Fitting a nanobody to a helical YbaB/EbfC surface

A protein surface that mixes greasy and charged side chains poses a chemical problem: a binder must cover the nonpolar parts without stripping water from polar groups and leaving them unpartnered. Here that surface belongs to a YbaB/EbfC family DNA-binding protein from Microbacteriaceae, and the binder is a nanobody. Every structure and outcome below is computed, and none comes from a binding experiment.

Target sequence: MFTDADEAIARVEDDVRRAQGRAQRMSRLQEAAAAARGVGRGREVVVQVDQTGELVDLRIADAALSRGGAGVARLVLESMRMARTDLRRNLLAAASEILGDDDPVLGGLRAQLEADATAR

Starting nanobody: QVKLQESGGGLVQPGESLTLSCAVSVRVSLILESGWYRQAPGKQREMVASIDAVGSTTYLDSVKGRFTVSRDNTKNTVKLQMNSLKPEDTAIYYCNALIFLGINLGQYWGQGTQVTVSS

Co-folded model of the target and the binder:
Amino acid sequence: MFTDADEAIARVEDDVRRAQGRAQRMSRLQEAAAAARGVGRGREVVVQVDQTGELVDLRIADAALSRGGAGVARLVLESMRMARTDLRRNLLAAASEILGDDDPVLGGLRAQLEADATAR
Amino acid sequence: QVKLQESGGGLVQPGESLTLSCAVSVRVSLILESGWYRQAPGKQREMVASIDAVGSTTYLDSVKGRFTVSRDNTKNTVKLQMNSLKPEDTAIYYCNALIFLGINLGQYWGQGTQVTVSS
Repeated sequence: MFTDADEAIARVEDDVRRAQGRAQRMSRLQEAAAAARGVGRGREVVVQVDQTGELVDLRIADAALSRGGAGVARLVLESMRMARTDLRRNLLAAASEILGDDDPVLGGLRAQLEADATAR
Repeated sequence: QVKLQESGGGLVQPGESLTLSCAVSVRVSLILESGWYRQAPGKQREMVASIDAVGSTTYLDSVKGRFTVSRDNTKNTVKLQMNSLKPEDTAIYYCNALIFLGINLGQYWGQGTQVTVSS
């Protein structure tokens, strides 16, 4: 009894999602991309980047300071790379959720994200 | 800044053809998907045709076989060839593109071009 109602609700939700226009799904993706963040968690250092890959938060634990300036610098740089990788992963995950895993836009987006990362 | 500008609209007779062009201010290779939408008075805007980064196309059922969407990388344009036009095709036609620029992902629209099919 309740299983039949649950299946009907799930089917309606799938039908609504399929009925969303392509432009509406693109707008949802644009919004998700604008809100995207990346976090890089190195040893004793945490970095957060915004949707453009720019640093917006940096936390350095006091324990990291014993490594000296060069050591801390290496941890920060490593954490930045991790944060930007996390950002790209989060954007691709949002695109997959909104468009579906088989959508060719995912391939194009992945290629552009890799090209952008190399240029930076 | 990204700009899309349509051209090629006009008044034609049923059965005639038109080619719409959309000039894109960034390299067409940065476009993840582009295409054409239309809106008739009092109706919702609807997707007519789209083309993705690898050239795969999708069409509204009522225009399949009559309309062809394509990209011209040399002229940096997206085109819509419209054959066998019918009065039902009368609408403002809009160019649309999803473009990725340095992690910024945006959807852009042109101002639209009028297509009128009359007897």

Residues are numbered sequentially along each chain, without an antibody numbering scheme. At the start, the binder's CDR3 loop lies against largely nonpolar target residues, including Met26, Leu29, Leu109 and Leu113. CDR1 meets target Arg22 and Gln112, CDR2 touches target Pro104, and the framework rests near target Ala23. Each round changes the binder and compares it with the template, the best design so far.

Round 1. What happens when glycine 102 in CDR3 is changed to methionine?

Result: Predicted binding is essentially unchanged. The glycine only grazes target Asp116, and methionine finds no lasting partner, so its extra nonpolar surface seems to go unused. The template keeps glycine.

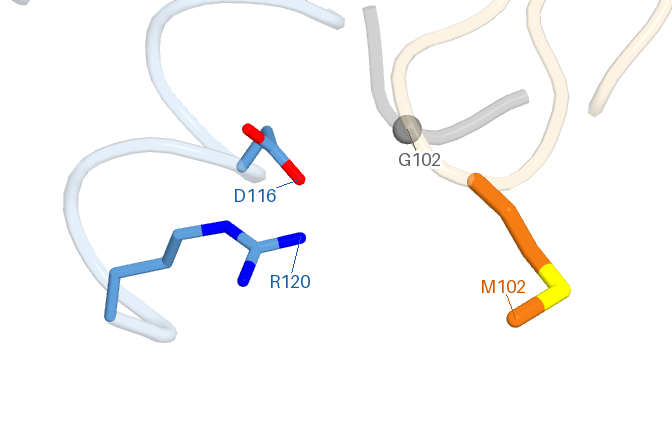
Glycine 102 to methionine near target Asp116 and Arg120, with the old side chain gray, the new one orange and target residues blue. Each close-up shows one of several predicted models, with close polar atoms joined by dashes; the description keeps to bonds found in a majority of the models.

Round 2. How does glutamine 107 to glutamate, in CDR3, affect the complex?

Result: The variant is far less likely to bind, by the model, and is dropped. Glutamine lies against target Ala23 and Met26 and hydrogen-bonds to Ser27 and the Ala23 backbone. With glutamate, no reliable bound arrangement emerges. Glutamate has a similar shape, but it cannot donate hydrogen bonds and probably brings an unpaired charge into a sheltered spot.

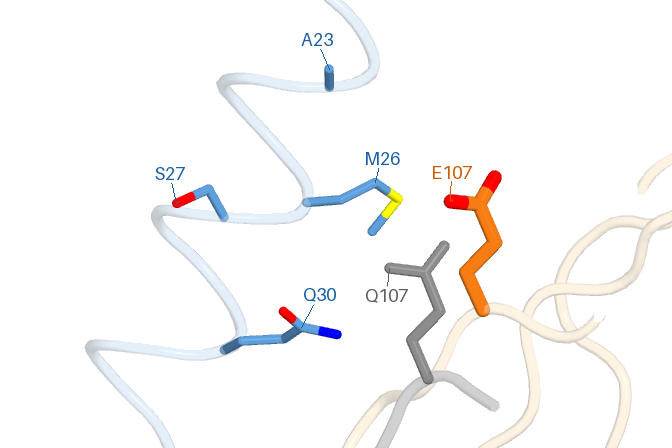
Glutamine 107 to glutamate, with target Ala23, Met26, Ser27 and Gln30.

Round 3. What follows from glutamate 33 to aspartate in CDR1, together with glycine 102 to tyrosine?

Result: Predicted affinity is much lower, and neither change is kept. Aspartate preserves the salt bridge to target Arg22 and the contacts with Met26 and Val105, while tyrosine gains no stable partner. These contacts do not explain the loss, and either change could be responsible.

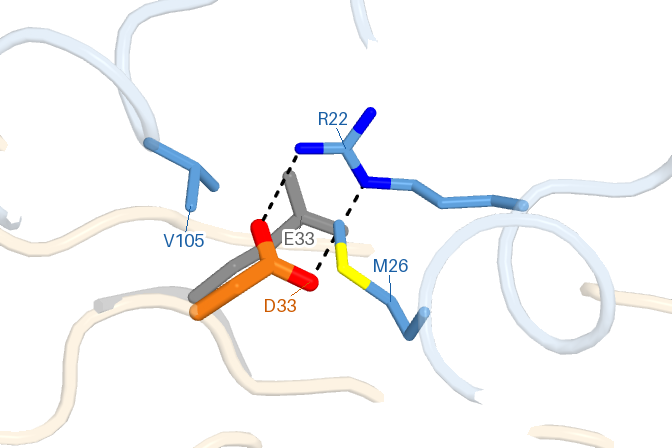
Glutamate 33 to aspartate, with target Arg22, Met26 and Val105.

Round 4. How does CDR3 respond to isoleucine 103 to threonine plus leucine 105 to asparagine?

Result: The pair comes out behind in the prediction and is set aside. The binder shifts to a different pose. Threonine only brushes target Thr52, where isoleucine sat firmly. Asparagine gives up leucine's contacts with target Leu29 and Ala33, instead touching Leu91 and hydrogen-bonding to the Gln51 backbone. The new bonds apparently do not repay the lost nonpolar contact.

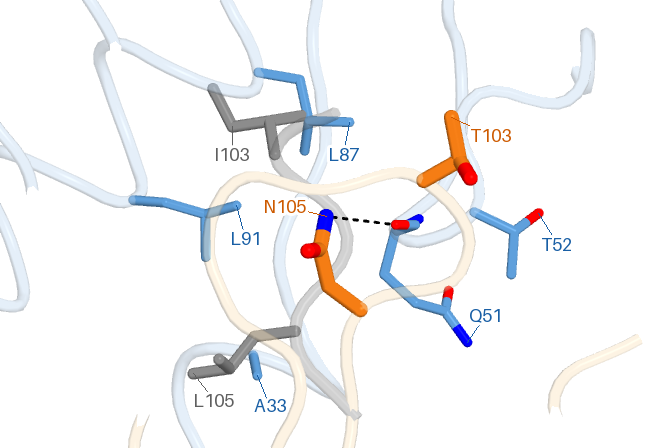
Isoleucine 103 to threonine and leucine 105 to asparagine near target Ala33, Gln51, Thr52 and Leu91, with the old binder laid onto the new pose.

Round 5. What does phenylalanine 100 to leucine do in CDR3?

Result: Predicted binding is improved, and this design becomes the template. Leucine touches the same target residues as phenylalanine: Leu109, Gln112 and Leu113. Elsewhere, binder Met47 gains contact with target Ala23 and binder Val54 with target Pro104, while a few CDR1 contacts fade. A smaller side chain that is still nonpolar may let the whole binder settle more comfortably against the helices.

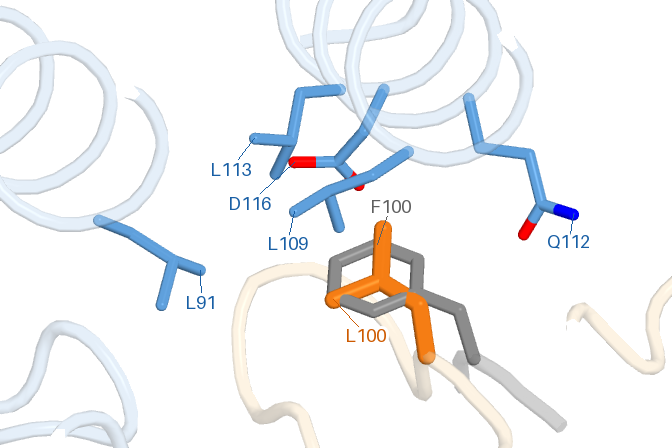
Phenylalanine 100 to leucine, with target Leu109, Gln112 and Leu113.

Round 6. What comes of leucine 98 to serine with leucine 100 to methionine, both in CDR3?

Result: This variant is predicted to bind much more weakly, so both leucines stay. Leu98 lightly touches target Met26, Leu29 and Val105, whereas serine reaches only Met26. Methionine retains target Leu109 and Gln112 but loses Leu113, and CDR2 comes away from target Pro104. Thinner nonpolar coverage is a plausible cause, though the two changes cannot be separated.

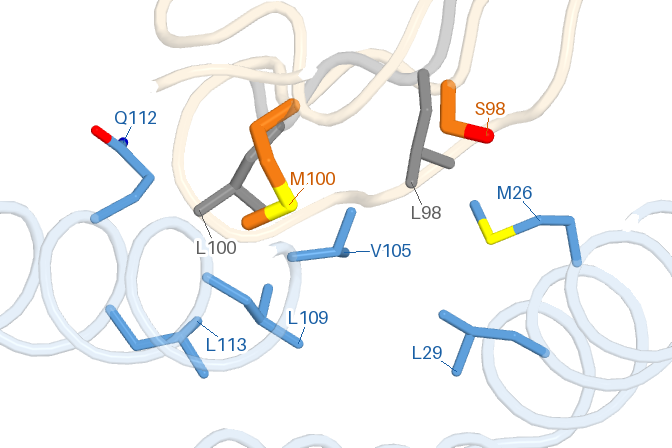
Leucine 98 to serine and leucine 100 to methionine, with target Met26, Leu29, Leu109 and Leu113.

Round 7. What is the effect of leucine 32 to valine in CDR1 alongside isoleucine 103 to methionine?

Result: Predicted binding is sharply reduced, and the template stands. The shorter valine leaves target Gly108 and Leu109 for Val105. Methionine keeps the template's contacts with target Leu87 and Arg88 but trades Thr52 for Arg84. Both changes preserve nonpolar character, which suggests that shape matters at one or both positions.

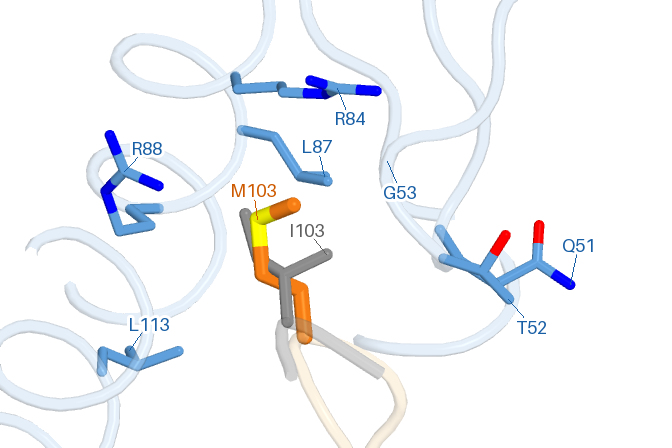
Isoleucine 103 to methionine, with target Thr52, Arg84, Leu87 and Arg88.

Round 8. Does tyrosine 59 to histidine, in CDR2, make a difference?

Result: Predicted affinity is lower, so tyrosine stays. It has only a glancing contact with target Ala19, and histidine has no persistent contact at all. So small a difference at the interface offers little explanation.

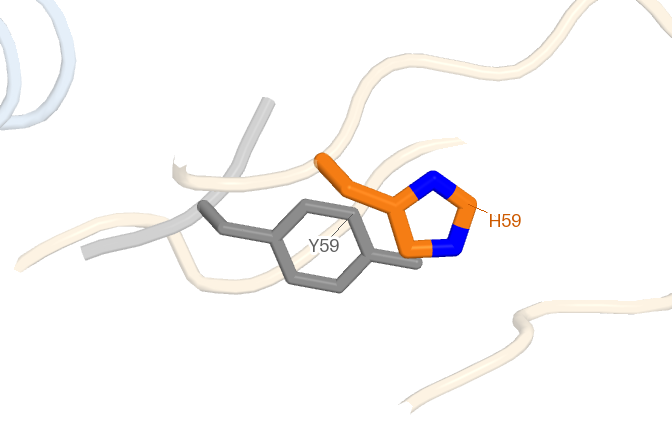
Tyrosine 59 to histidine, with no target residue close enough to be drawn.

Round 9. How does the design fare with asparagine 104 to tyrosine in CDR3?

Result: It falls far behind in the prediction and is not carried forward. Asparagine rests against Thr52 in a target loop, while tyrosine finds no regular partner. The binder's Met47 and Val54 also lose target Ala23 and Pro104, respectively. The large ring may fit poorly beside this loop and disturb how the binder sits.

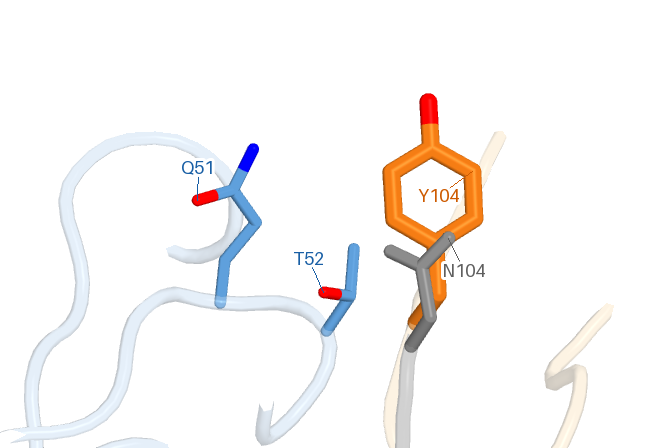
Asparagine 104 to tyrosine, with target Gln51 and Thr52.

Round 10. What about tyrosine 59 to aspartate?

Result: Predicted binding stays about the same, and the template retains tyrosine. Like histidine, aspartate loses the faint contact with target Ala19, so that contact is unlikely to explain round 8. Neighbouring binder Thr58 now touches target Arg22, but whether this compensates is unclear.

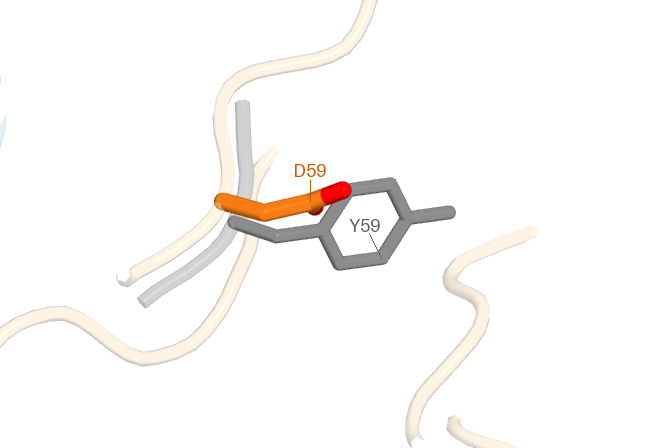
Tyrosine 59 to aspartate, with no target residue near enough to be shown.

Round 11. What happens with leucine 30 to glycine in CDR1 and leucine 105 to methionine in CDR3?

Result: By the model, this pair is much less likely to bind, and it is discarded. The backbone hydrogen bond from position 30 to target Gln112 disappears. Methionine touches the same target residues as leucine does in the template: Leu29, Ala33, Leu91 and Leu109. Glycine may loosen CDR1, or flexible methionine may fill its space less well; this round cannot tell which.

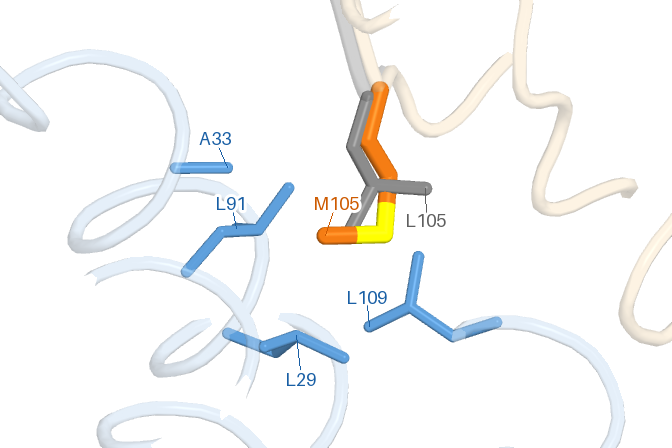
Leucine 105 to methionine, with target Leu29, Ala33, Leu91 and Leu109.

Round 12. How does leucine 30 to phenylalanine compare with the template?

Result: It is predicted to bind more weakly and is not adopted. The backbone hydrogen bond to target Gln112 gives way to a fleeting touch, and binder Gln107 loses its hold on target Met26. A side chain can affect a backbone bond by altering how its loop lies, which may be happening here.

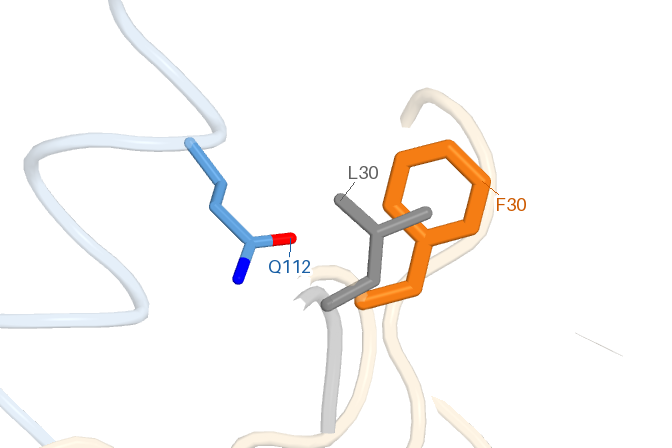
Leucine 30 to phenylalanine, with target Gln112.

Round 13. What does threonine 58 to isoleucine do in CDR2?

Result: Predicted affinity is higher, and isoleucine joins Leu100 in the template. Threonine scarcely reaches target Ala19, whereas isoleucine lies against Arg18, Ala19 and Arg22. Arginine has a hydrocarbon stalk beneath its charged tip, so this stretch can offer nonpolar surface. Replacing threonine's hydroxyl with an ethyl group probably takes advantage of it.

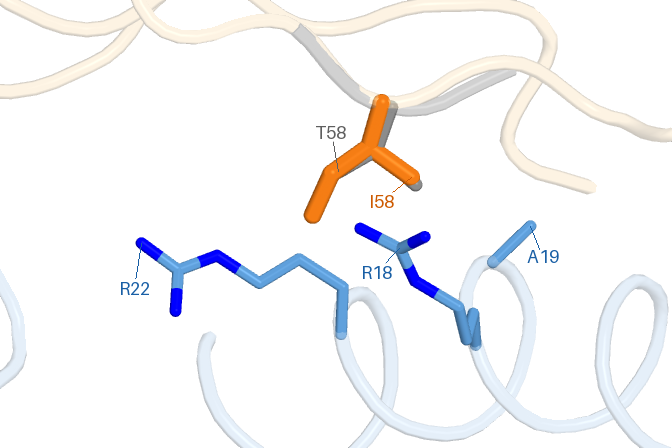
Threonine 58 to isoleucine, with target Arg18, Ala19 and Arg22.

Round 14. With Ile58 in place, what does leucine 30 to phenylalanine do?

Result: Predicted binding is again reduced, and leucine remains. This time both side chains merely skim target Gln112, and in the variant the backbone of binder Ser29 hydrogen-bonds to it. The bond lost in round 12 therefore cannot be the whole explanation. The ring may suit the loop poorly, but the contacts do not show why.

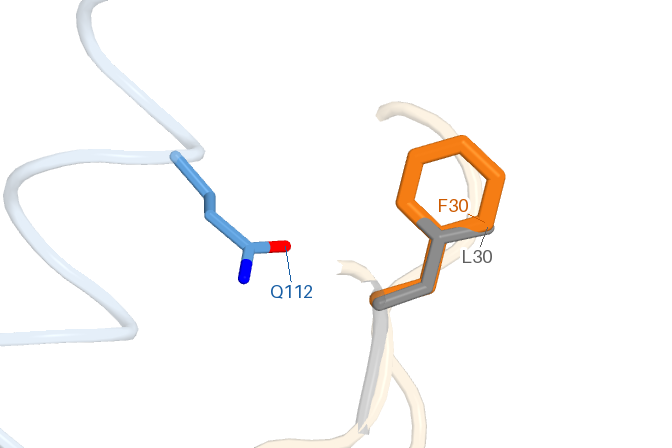
Leucine 30 to phenylalanine in the Ile58 template, with target Gln112.

Round 15. What follows from glutamate 33 to arginine?

Result: The variant is far less likely to bind, by the model, and is rejected. Glutamate forms a salt bridge with target Arg22 and touches Met26 and Val105. With arginine, the model finds no dependable placement for the binder. Reversing the charge would set two positive groups together, and the longer side chain may also crowd the site.

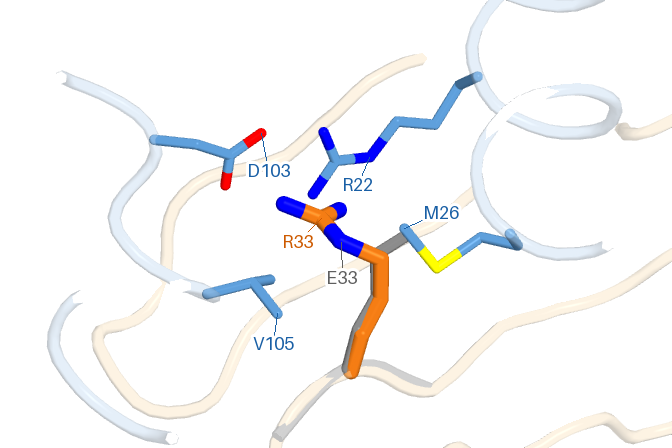
Glutamate 33 to arginine, with the variant laid onto the earlier design's pose beside target Arg22, Met26, Asp103 and Val105.

Round 16. How does leucine 32 to isoleucine affect binding?

Result: It is predicted to bind far more weakly, so the template keeps leucine. Isoleucine holds target Leu109 but exchanges Gly108 for Val105, and the binder's Leu100 and Leu105 lose target Gln112 and Leu109, respectively. Like valine in round 7, isoleucine branches right beside the backbone. That shape probably fits less well than leucine against the flat spot that Gly108 leaves on the helix.

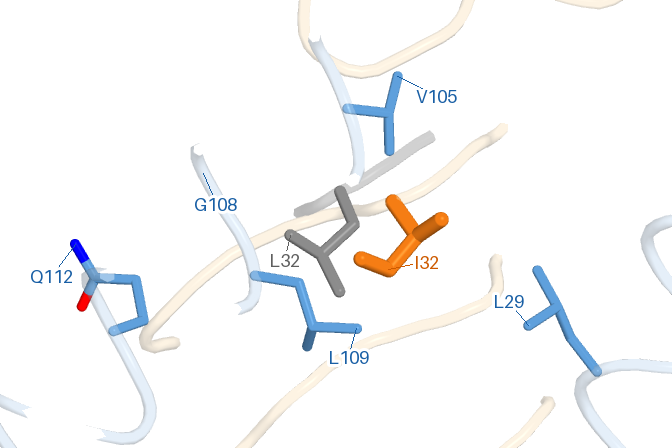
Leucine 32 to isoleucine, with target Val105, Gly108 and Leu109.

Round 17. What comes of alanine 53 to histidine in CDR2 together with glutamine 107 to leucine in CDR3?

Result: The pair comes out ahead in the prediction and enters the template. Alanine has no lasting target contact, while histidine lies against target Pro104 and Gly108 and hydrogen-bonds to the Pro104 backbone. Leucine gives up glutamine's hydrogen bonds but still covers target Met26 and Gln30. Those bonds thus seem dispensable here, which points to charge as glutamate's problem in round 2. Neither change is tested alone, so the gain belongs to the pair.

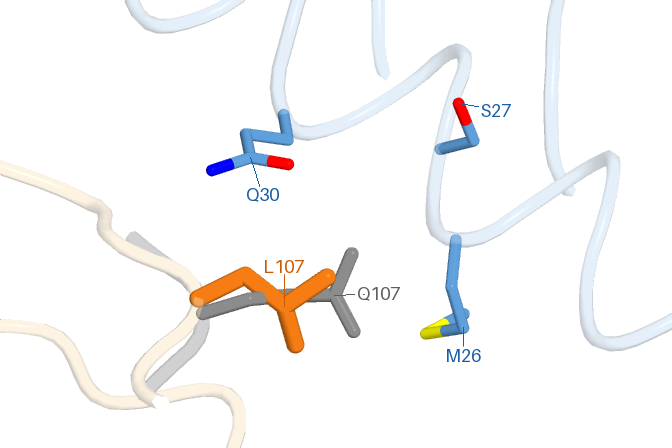
Glutamine 107 to leucine, with target Met26, Ser27 and Gln30.

This design is the best overall. It carries alanine 53 to histidine, threonine 58 to isoleucine, phenylalanine 100 to leucine and glutamine 107 to leucine. Its interface is confidently modelled, and it comes out far ahead of the starting nanobody in the prediction.

Final nanobody: QVKLQESGGGLVQPGESLTLSCAVSVRVSLILESGWYRQAPGKQREMVASIDHVGSTIYLDSVKGRFTVSRDNTKNTVKLQMNSLKPEDTAIYYCNALILLGINLGLYWGQGTQVTVSS

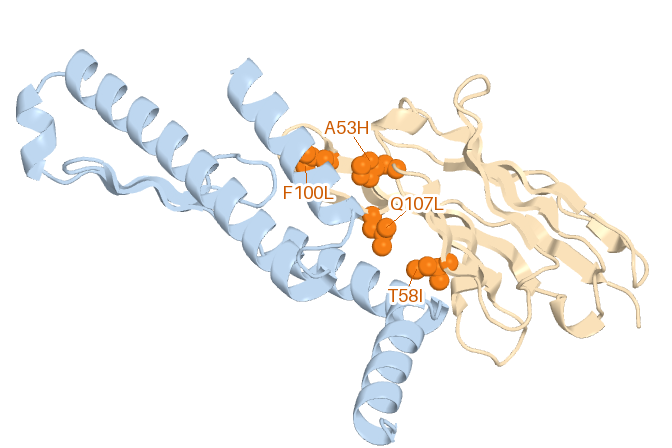
The whole final complex, with the target pale blue, the binder pale orange and side chains that differ from the start as orange spheres.

What does this target want from a binder? The predictions favor aliphatic side chains of the right shape along its helices: Leu32 against target Gly108 and Leu109, Leu100 against Leu109 and Leu113, and Ile58 against Ala19 and Arg22. They also support keeping binder Leu98, Ile103 and Leu105, which cover the target surface from Leu29 to Leu87 and Leu91, although these are only changed in pairs.

Among polar contacts, the predictions favor binder Glu33 opposite target Arg22 and a compact Asn104 beside target Gln51 and Thr52. Binder His53 at target Pro104 and Leu107 at target Met26 are favored together. In the binder, they argue against a positive charge at 33, a negative charge at 107, branching next to the backbone at 32, and aromatic rings at 30 or 104. Added bulk at 102, where it finds no partner, brings no predicted gain.